Q: What is the starting design, and how does it sit on its target?
Target, a BolA-like protein from Ustilaginomycotina: MSVEESIRAKLTGEFSPAHLFIRNDSSKHAHHAAMVAQGGGNGETHFFVELVSDAFAGKTHIARHRAVNALLAPEFERGLHALSLRLKTPAEVAKEQQGCCSSQA
Starting nanobody: EVQLVESGGGLVQAGGSLRLSCVASGISSRTYQMAWYRQPPGNERDWVATIYDENKNDADSVKGRFTVSRDNAKNTLYLQMNSLEPEDTATYYCWDWKGRIWGQGTLVTVSS

Backbone model:
Amino acid sequence: MSVEESIRAKLTGEFSPAHLFIRNDSSKHAHHAAMVAQGGGNGETHFFVELVSDAFAGKTHIARHRAVNALLAPEFERGLHALSLRLKTPAEVAKEQQGCCSSQA
Amino acid sequence: EVQLVESGGGLVQAGGSLRLSCVASGISSRTYQMAWYRQPPGNERDWVATIYDENKNDADSVKGRFTVSRDNAKNTLYLQMNSLEPEDTATYYCWDWKGRIWGQGTLVTVSS
């Protein structure tokens, strides 16, 4: 099972998502000094994850990030280097599309 | 470029069924993650059901009653709604995660 498949399975099982999007960004970061020292990694080192779940209701952004990072600790031991996370509830997603950029009186 | 058009809404009595459709145009649906949301009168838009790849999920409020499905040949997302209740009354919207766009909505009214 690839790192991406493992991430998808764990996030699906733990959070029952309203939305889950995973993008492999490893090629964009193969030139980083840390990745150069590692020989460019195994091609599964950097991921962007957008996860929308009611399980995040009432949790701070820090608590959400901690929960995801803790769940994926084994993947970080297998060569995952970085996760860029966007962690929201479905209600937050609906509000973003309605209220973006118009907060002036 | 991407457009979503919902249809199939209407007036139905409690206990009845409706099937909603959302036709997507403008790009391939093969990799799309799509969802149904609904907005009850005077309330915020709530998530109802999602389909992505080989997975489906739905909100607890509709579990066992609504089924999301997709016909990739027609670029159409469906919502089969059974055992409808008055609290299911809402405008139902199709949402495309890749395009970050909503359809125009289709009104479902459930009378007791």

A: The structures here are predictions, and every binding outcome is inferred from them without any measurement. Residues are numbered sequentially along each chain, not by an antibody scheme.

The binder's Gln33 in CDR1 and Thr50 and Asn57 in CDR2 hydrogen-bond along the target's loop and strand from Ser16 to Leu20. Its framework, including Tyr37, Trp47 and Trp102, covers the target's helix around Pro90 and Ala94, while its Glu44 pairs with target Lys95. CDR3 reaches across both strands and helix. This design is the first baseline.

Q: What happens with phenylalanine in place of Tyr52 and tyrosine in place of Asn57?

A: In CDR2, Tyr52 rests against target Leu20, and Asn57 hydrogen-bonds to the target backbone at Ser16 and Pro17. The mutant is predicted to diminish binding and has no reliable placement. A bulky ring may be a poor substitute for the small amide, but the edits cannot be separated.

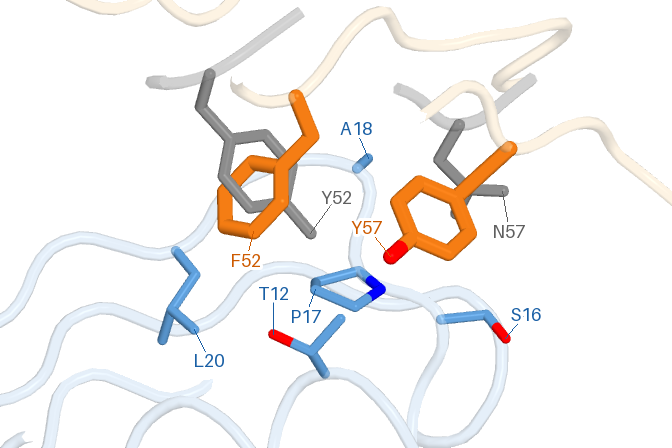
Phenylalanine at 52 and tyrosine at 57 near target Ser16, Pro17 and Leu20, with old side chains gray, new ones orange and target residues blue. The close-ups each come from a single predicted structure, whose polar contacts are dashed; the text follows the consensus of the predictions, so the two can differ.

Q: And serine in place of Asp53?

A: This CDR2 aspartate only grazes target Arg8. Predicted binding is essentially unchanged, and the baseline stays. Serine grazes the same arginine, suggesting that the charge contributes little.

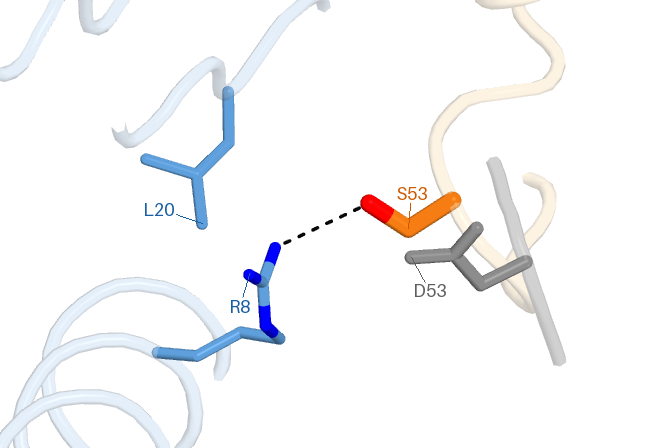
Serine in place of Asp53, with target Arg8 and Leu20.

Q: What about isoleucine in place of Thr50 and histidine in place of Arg100?

A: Thr50 in CDR2 touches target Ala18 and hydrogen-bonds to its backbone. Arg100 in CDR3 forms a salt bridge with target Glu50, close to the like-charged target Arg86. Together the edits are predicted to diminish binding, leaving the pose uncertain. Isoleucine lacks the hydroxyl, and histidine is shorter and mostly neutral, so either could be responsible.

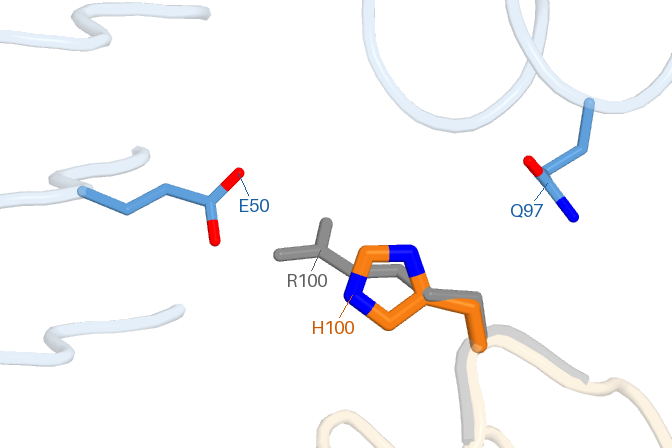
Histidine in place of Arg100, laid onto the earlier pose beside target Glu50 and Gln97.

Q: How does leucine in place of Met34 fare?

A: Met34, in CDR1, has no lasting contact with the target. The edit is predicted to boost binding greatly, and this mutant becomes the baseline. Leucine makes no lasting contact either, but the binder's Tyr37 gains a hydrogen bond to the backbone of target Pro90, and its Trp97 gains contact with target Ala18 while losing a hydrogen bond to target His19. Position 34 usually faces a nanobody's core, so leucine may act by reseating the binding face from within.

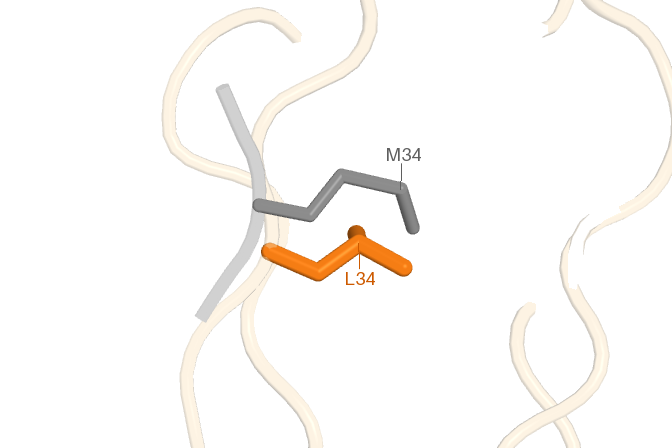
Leucine in place of Met34, with no target residue near enough to draw.

Q: What does phenylalanine in place of Trp97 do?

A: This CDR3 tryptophan lies against target Ala18, His19, Val52 and Val93. The swap is predicted to diminish binding. Phenylalanine keeps His19 and Val93 but misses the others, probably because its smaller ring cannot span the patch.

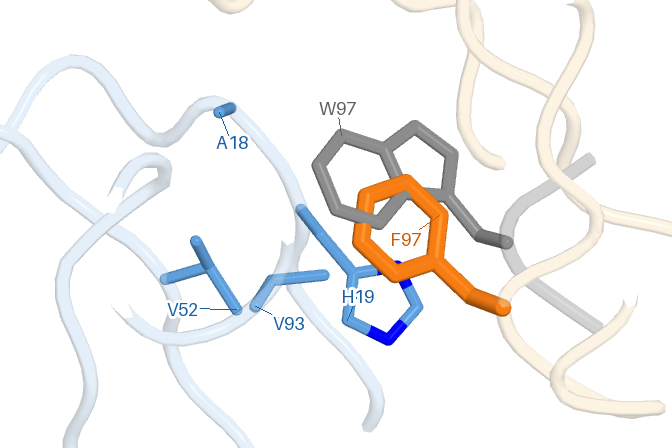
Phenylalanine in place of Trp97, with target Ala18, His19, Val52 and Val93.

Q: And tyrosine in place of Asp58?

A: Asp58, in CDR2, makes no persistent target contact. Tyrosine there is predicted to diminish binding. It makes none either, yet the binder's Asn57 loses its hydrogen bond to target Ser16 and Gln33 its packing against target His19, while Tyr52 gains a bond to target Thr12. The effect looks indirect, perhaps a rearrangement of CDR2.

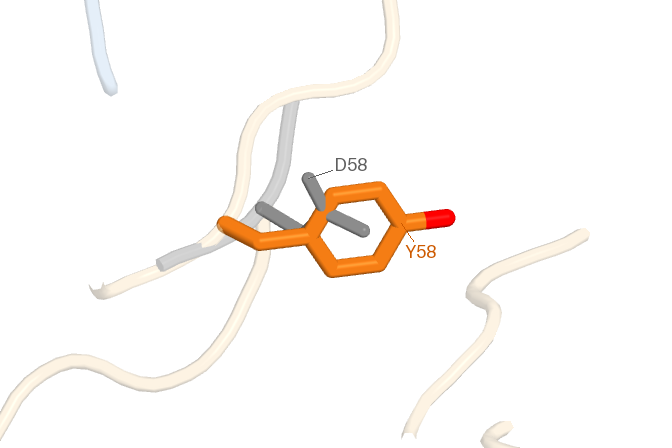
Tyrosine in place of Asp58, with no target residue in range.

Q: What comes of phenylalanine in place of Tyr52 and glycine in place of Asn55?

A: Tyr52 now leans on target Pro17 and Leu20, and Asn55, also in CDR2, brushes target Thr12. The pair is predicted to boost binding and is carried into the baseline. Phe52 settles against target Ala18 and His19, and Gly55 has no stable contact. The binder's Trp97 gains a hydrogen bond to the Ala18 backbone, although its Asp53 loses a salt bridge to target Arg8. Dropping the hydroxyl may let the ring reseat, and glycine may ease the turn; this mutant cannot divide the credit.

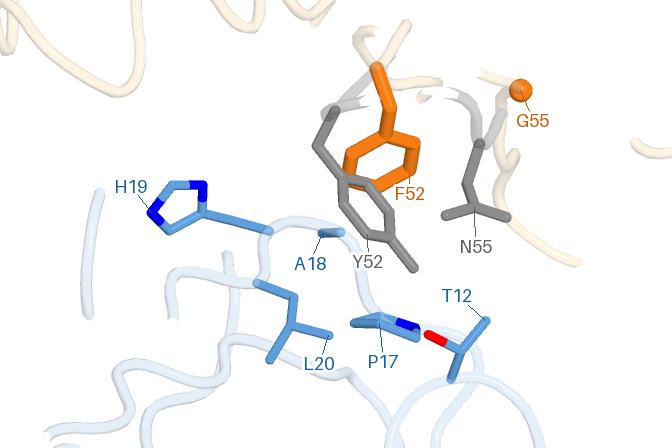
Phenylalanine at 52 and glycine at 55, with target Thr12 and Pro17 through Leu20.

Q: What about isoleucine in place of Trp97 and phenylalanine in place of Arg100?

A: Trp97 covers its patch and bonds to target Ala18, while Arg100 pairs with target Glu50 and bonds through its backbone to target Gln97. This mutant is predicted to diminish binding severely, and no dependable pose emerges. Removing the broad ring and the charge together probably leaves CDR3 little to hold.

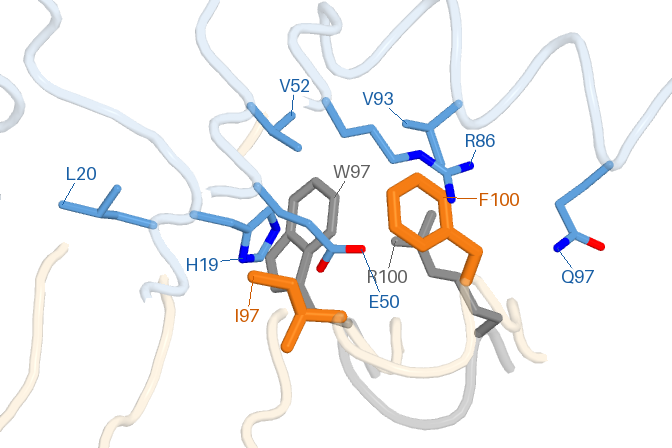
Isoleucine at 97 and phenylalanine at 100, with target residues including His19, Glu50, Val52 and Val93.

Q: And phenylalanine in place of Asn57 with serine in place of Arg100?

A: Asn57 touches target Ser16 and bonds to the backbone of target Pro17; Arg100 supplies the salt bridge to target Glu50. These edits are predicted to diminish binding sharply. The binder adopts a different pose, with Phe57 against target His19, Glu50, Val52 and Val93, and Ser100 disengaged. Losing polar anchors in both loops plausibly undoes the original alignment.

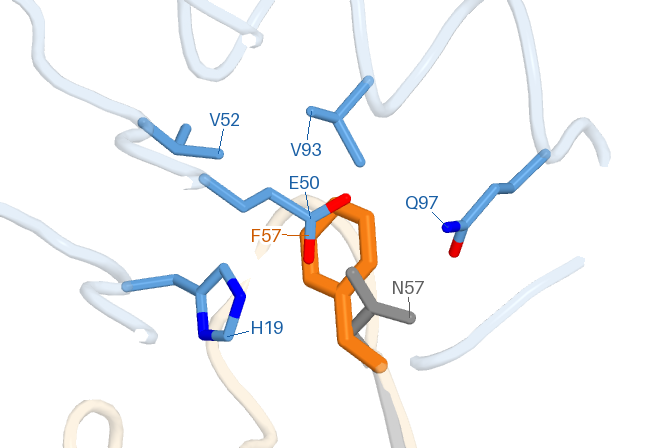
Phenylalanine in place of Asn57 near target His19, Glu50, Val52 and Val93, with the old binder laid onto the new pose.

Q: How about glycine in place of Glu54 and phenylalanine in place of Trp97?

A: Glu54 in CDR2 has no regular target partner, whereas Trp97 spans target Ala18, His19, Val52 and Val93. The combination is predicted to diminish binding substantially. Gly54 skims target Arg8, and Phe97 again reaches only His19 and Val93. The pose shifts, restoring the binder's Asp53 salt bridge but costing Gln33 its bond to target His19 and Tyr37 its packing against target Pro90. The smaller ring likely contributes, since it also hurts alone.

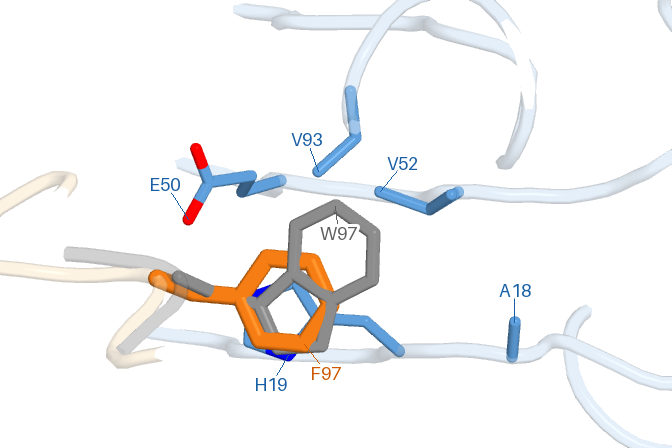
Phenylalanine in place of Trp97 near target Ala18, His19, Val52 and Val93, with the old binder laid onto the new pose.

Q: What happens with tyrosine in place of Phe52 and lysine in place of Arg100?

A: Phe52 sits against target Ala18 and His19, and Arg100 engages target Glu50 and Gln97. The mutant is predicted to diminish binding. Tyr52 trades that packing for a hydrogen bond to the backbone of target Pro17, and Lys100 makes only glancing contact with arginine's partners. Positive charge alone may not preserve the salt bridge, though both edits could matter.

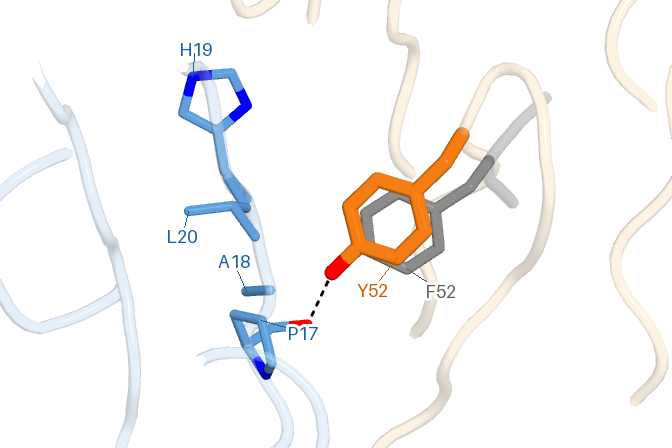
Tyrosine in place of Phe52, with target Pro17, Ala18, His19 and Leu20.

Q: And tyrosine in place of Phe52 on its own?

A: The same contacts with target Ala18 and His19 are at stake. This edit alone is predicted to diminish binding. Tyrosine again bonds to the target's Pro17 backbone and gives up the packing, suggesting that a ring without a polar tip suits this surface better.

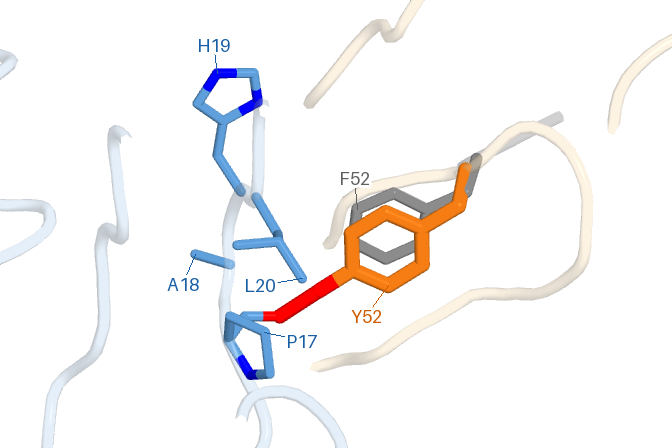
Tyrosine at 52 as a single edit, beside target Pro17 through Leu20.

Q: What about aspartate in place of Ser28?

A: Ser28 in CDR1 has no sustained target contact. The edit leaves predicted binding about level, so it is not kept. Aspartate likewise stays clear, presumably too remote for its charge to matter.

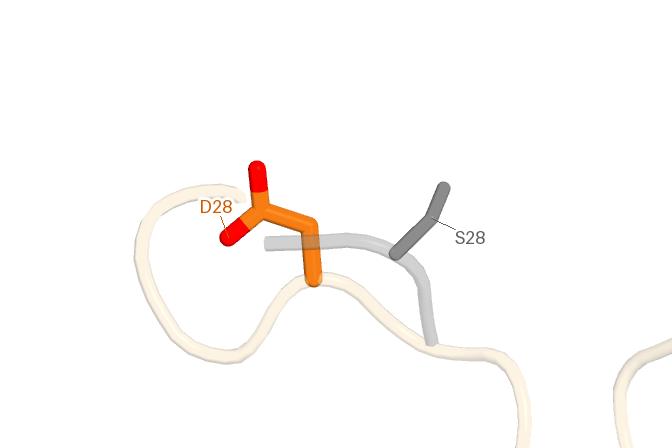
Aspartate in place of Ser28, with the old binder laid onto the new pose and no target residue nearby.

Q: How do valine in place of Phe52 and glutamine in place of Trp97 fare?

A: Both rings contact target Ala18 and His19, and Trp97 extends to target Val52 and Val93. Replacing them is predicted to diminish binding drastically, with no trustworthy pose. Small valine and polar glutamine probably cannot cover this surface as the aromatics do.

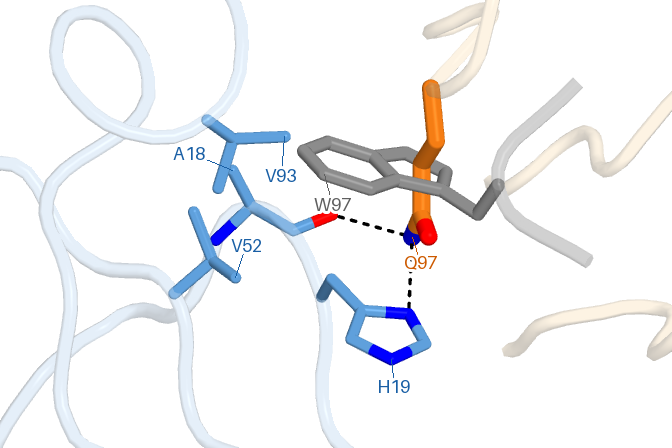
Glutamine in place of Trp97, with target Ala18, His19, Val52 and Val93.

Q: And tyrosine in place of both Phe52 and Asp58?

A: Phe52 meets target Ala18 and His19, while Asp58 stays off the target. Like each edit alone, the pair is predicted to diminish binding. Tyr52 bonds to target Pro17 and this time retains His19, and Tyr58 finds no partner. The binder's Arg100 is no longer close to target Arg86, but any relief from repulsion appears insufficient.

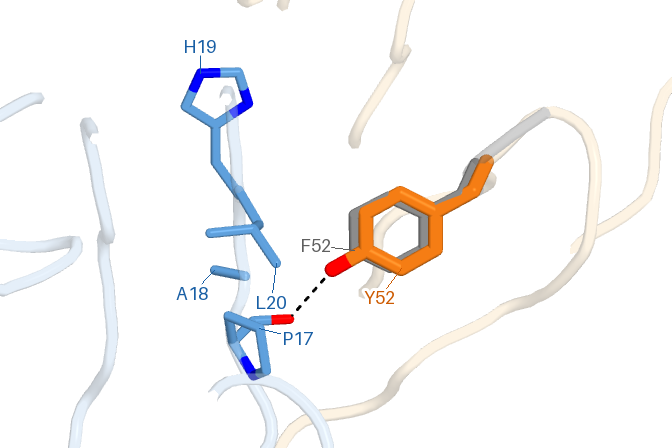
Tyrosine in place of Phe52, alongside target Pro17 through Leu20.

Q: What of asparagine in place of Tyr32 and tyrosine in place of Lys98?

A: Neither Tyr32 in CDR1 nor Lys98 in CDR3 touches the target consistently. The mutant is predicted to boost binding and becomes the baseline. Tyr98 lies against target His19 and Phe21, Asn32 stays out of contact, and the binder's Phe52 lets go of target Ala18. The added aromatic packing is a plausible cause, but neither edit is isolated.

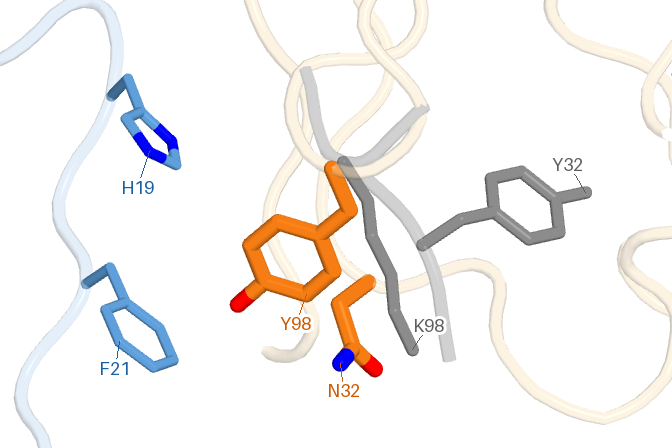
Tyrosine at 98 and asparagine at 32, with target His19 and Phe21.

Q: What does serine in place of Phe52 do?

A: Phe52 now rests only on target His19. Serine is predicted to diminish binding. It loses that contact, and the binder's Gln33 and Trp97 lose their bonds to the backbone of target Leu20 and Ala18, though Asn57 gains one at target Ser16. The ring may help hold its neighbors against the strand.

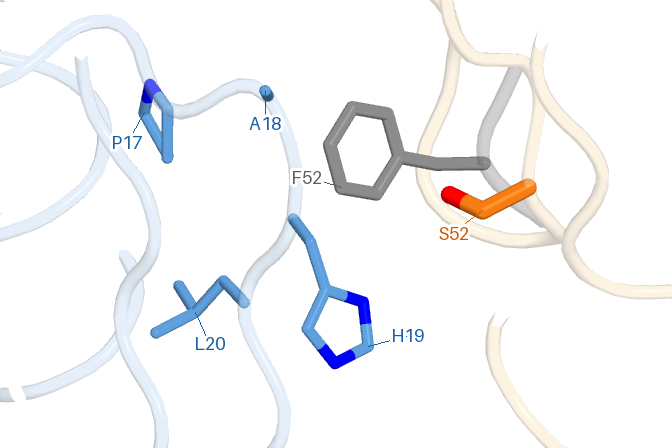
Serine in place of Phe52, with target Pro17 through Leu20.

Q: And histidine in place of Phe52 with tryptophan in place of Tyr98?

A: Both old rings touch target His19, and Tyr98 also meets target Phe21. The pair is predicted to diminish binding markedly. His52 disengages, Trp98 keeps only Phe21, and the binder's Gln33 loses its bond to target Leu20. Aromatic character alone seems insufficient around His19; size and polarity probably matter too.

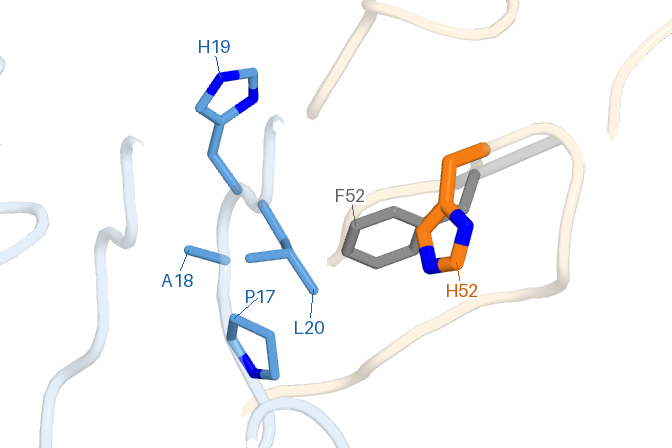
Histidine in place of Phe52, with target Pro17 through Leu20.

Q: Which design is best overall?

A: The one carrying Asn32, Leu34, Phe52, Gly55 and Tyr98. It has a confidently modelled interface and is predicted to bind far better than the start.
Its sequence: EVQLVESGGGLVQAGGSLRLSCVASGISSRTNQLAWYRQPPGNERDWVATIFDEGKNDADSVKGRFTVSRDNAKNTLYLQMNSLEPEDTATYYCWDWYGRIWGQGTLVTVSS

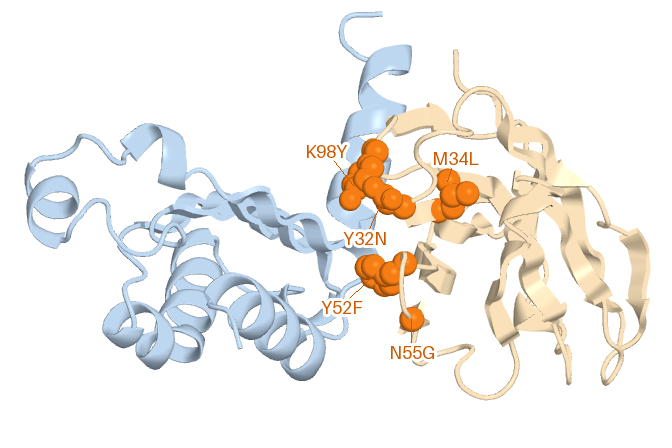
The final complex, with the target pale blue, the binder pale orange and side chains that differ from the start as orange spheres.

Q: What does this target want from a binder?

A: The predictions favor aromatic rings around the target's His19: tryptophan at binder position 97 to span the patch, phenylalanine at 52, and probably tyrosine at 98 to reach target Phe21. They favor leucine at 34, away from the interface.

The binder's Gln33, Thr50 and Asn57 offer compact polar groups to the target's exposed backbone, and Arg100 pairs with target Glu50. Edits at 50, 57 and 100 appear only in pairs, so their individual weight is uncertain. Against the target's helix, the binder keeps aromatic Tyr37, Trp47, Trp95 and Trp102, with Glu44 facing target Lys95, though none of these is varied.

The predictions argue against a smaller side chain at 97, a small or polar one at 52, tyrosine at 58 and, more tentatively, bulky rings at 57 or giving up arginine at 100.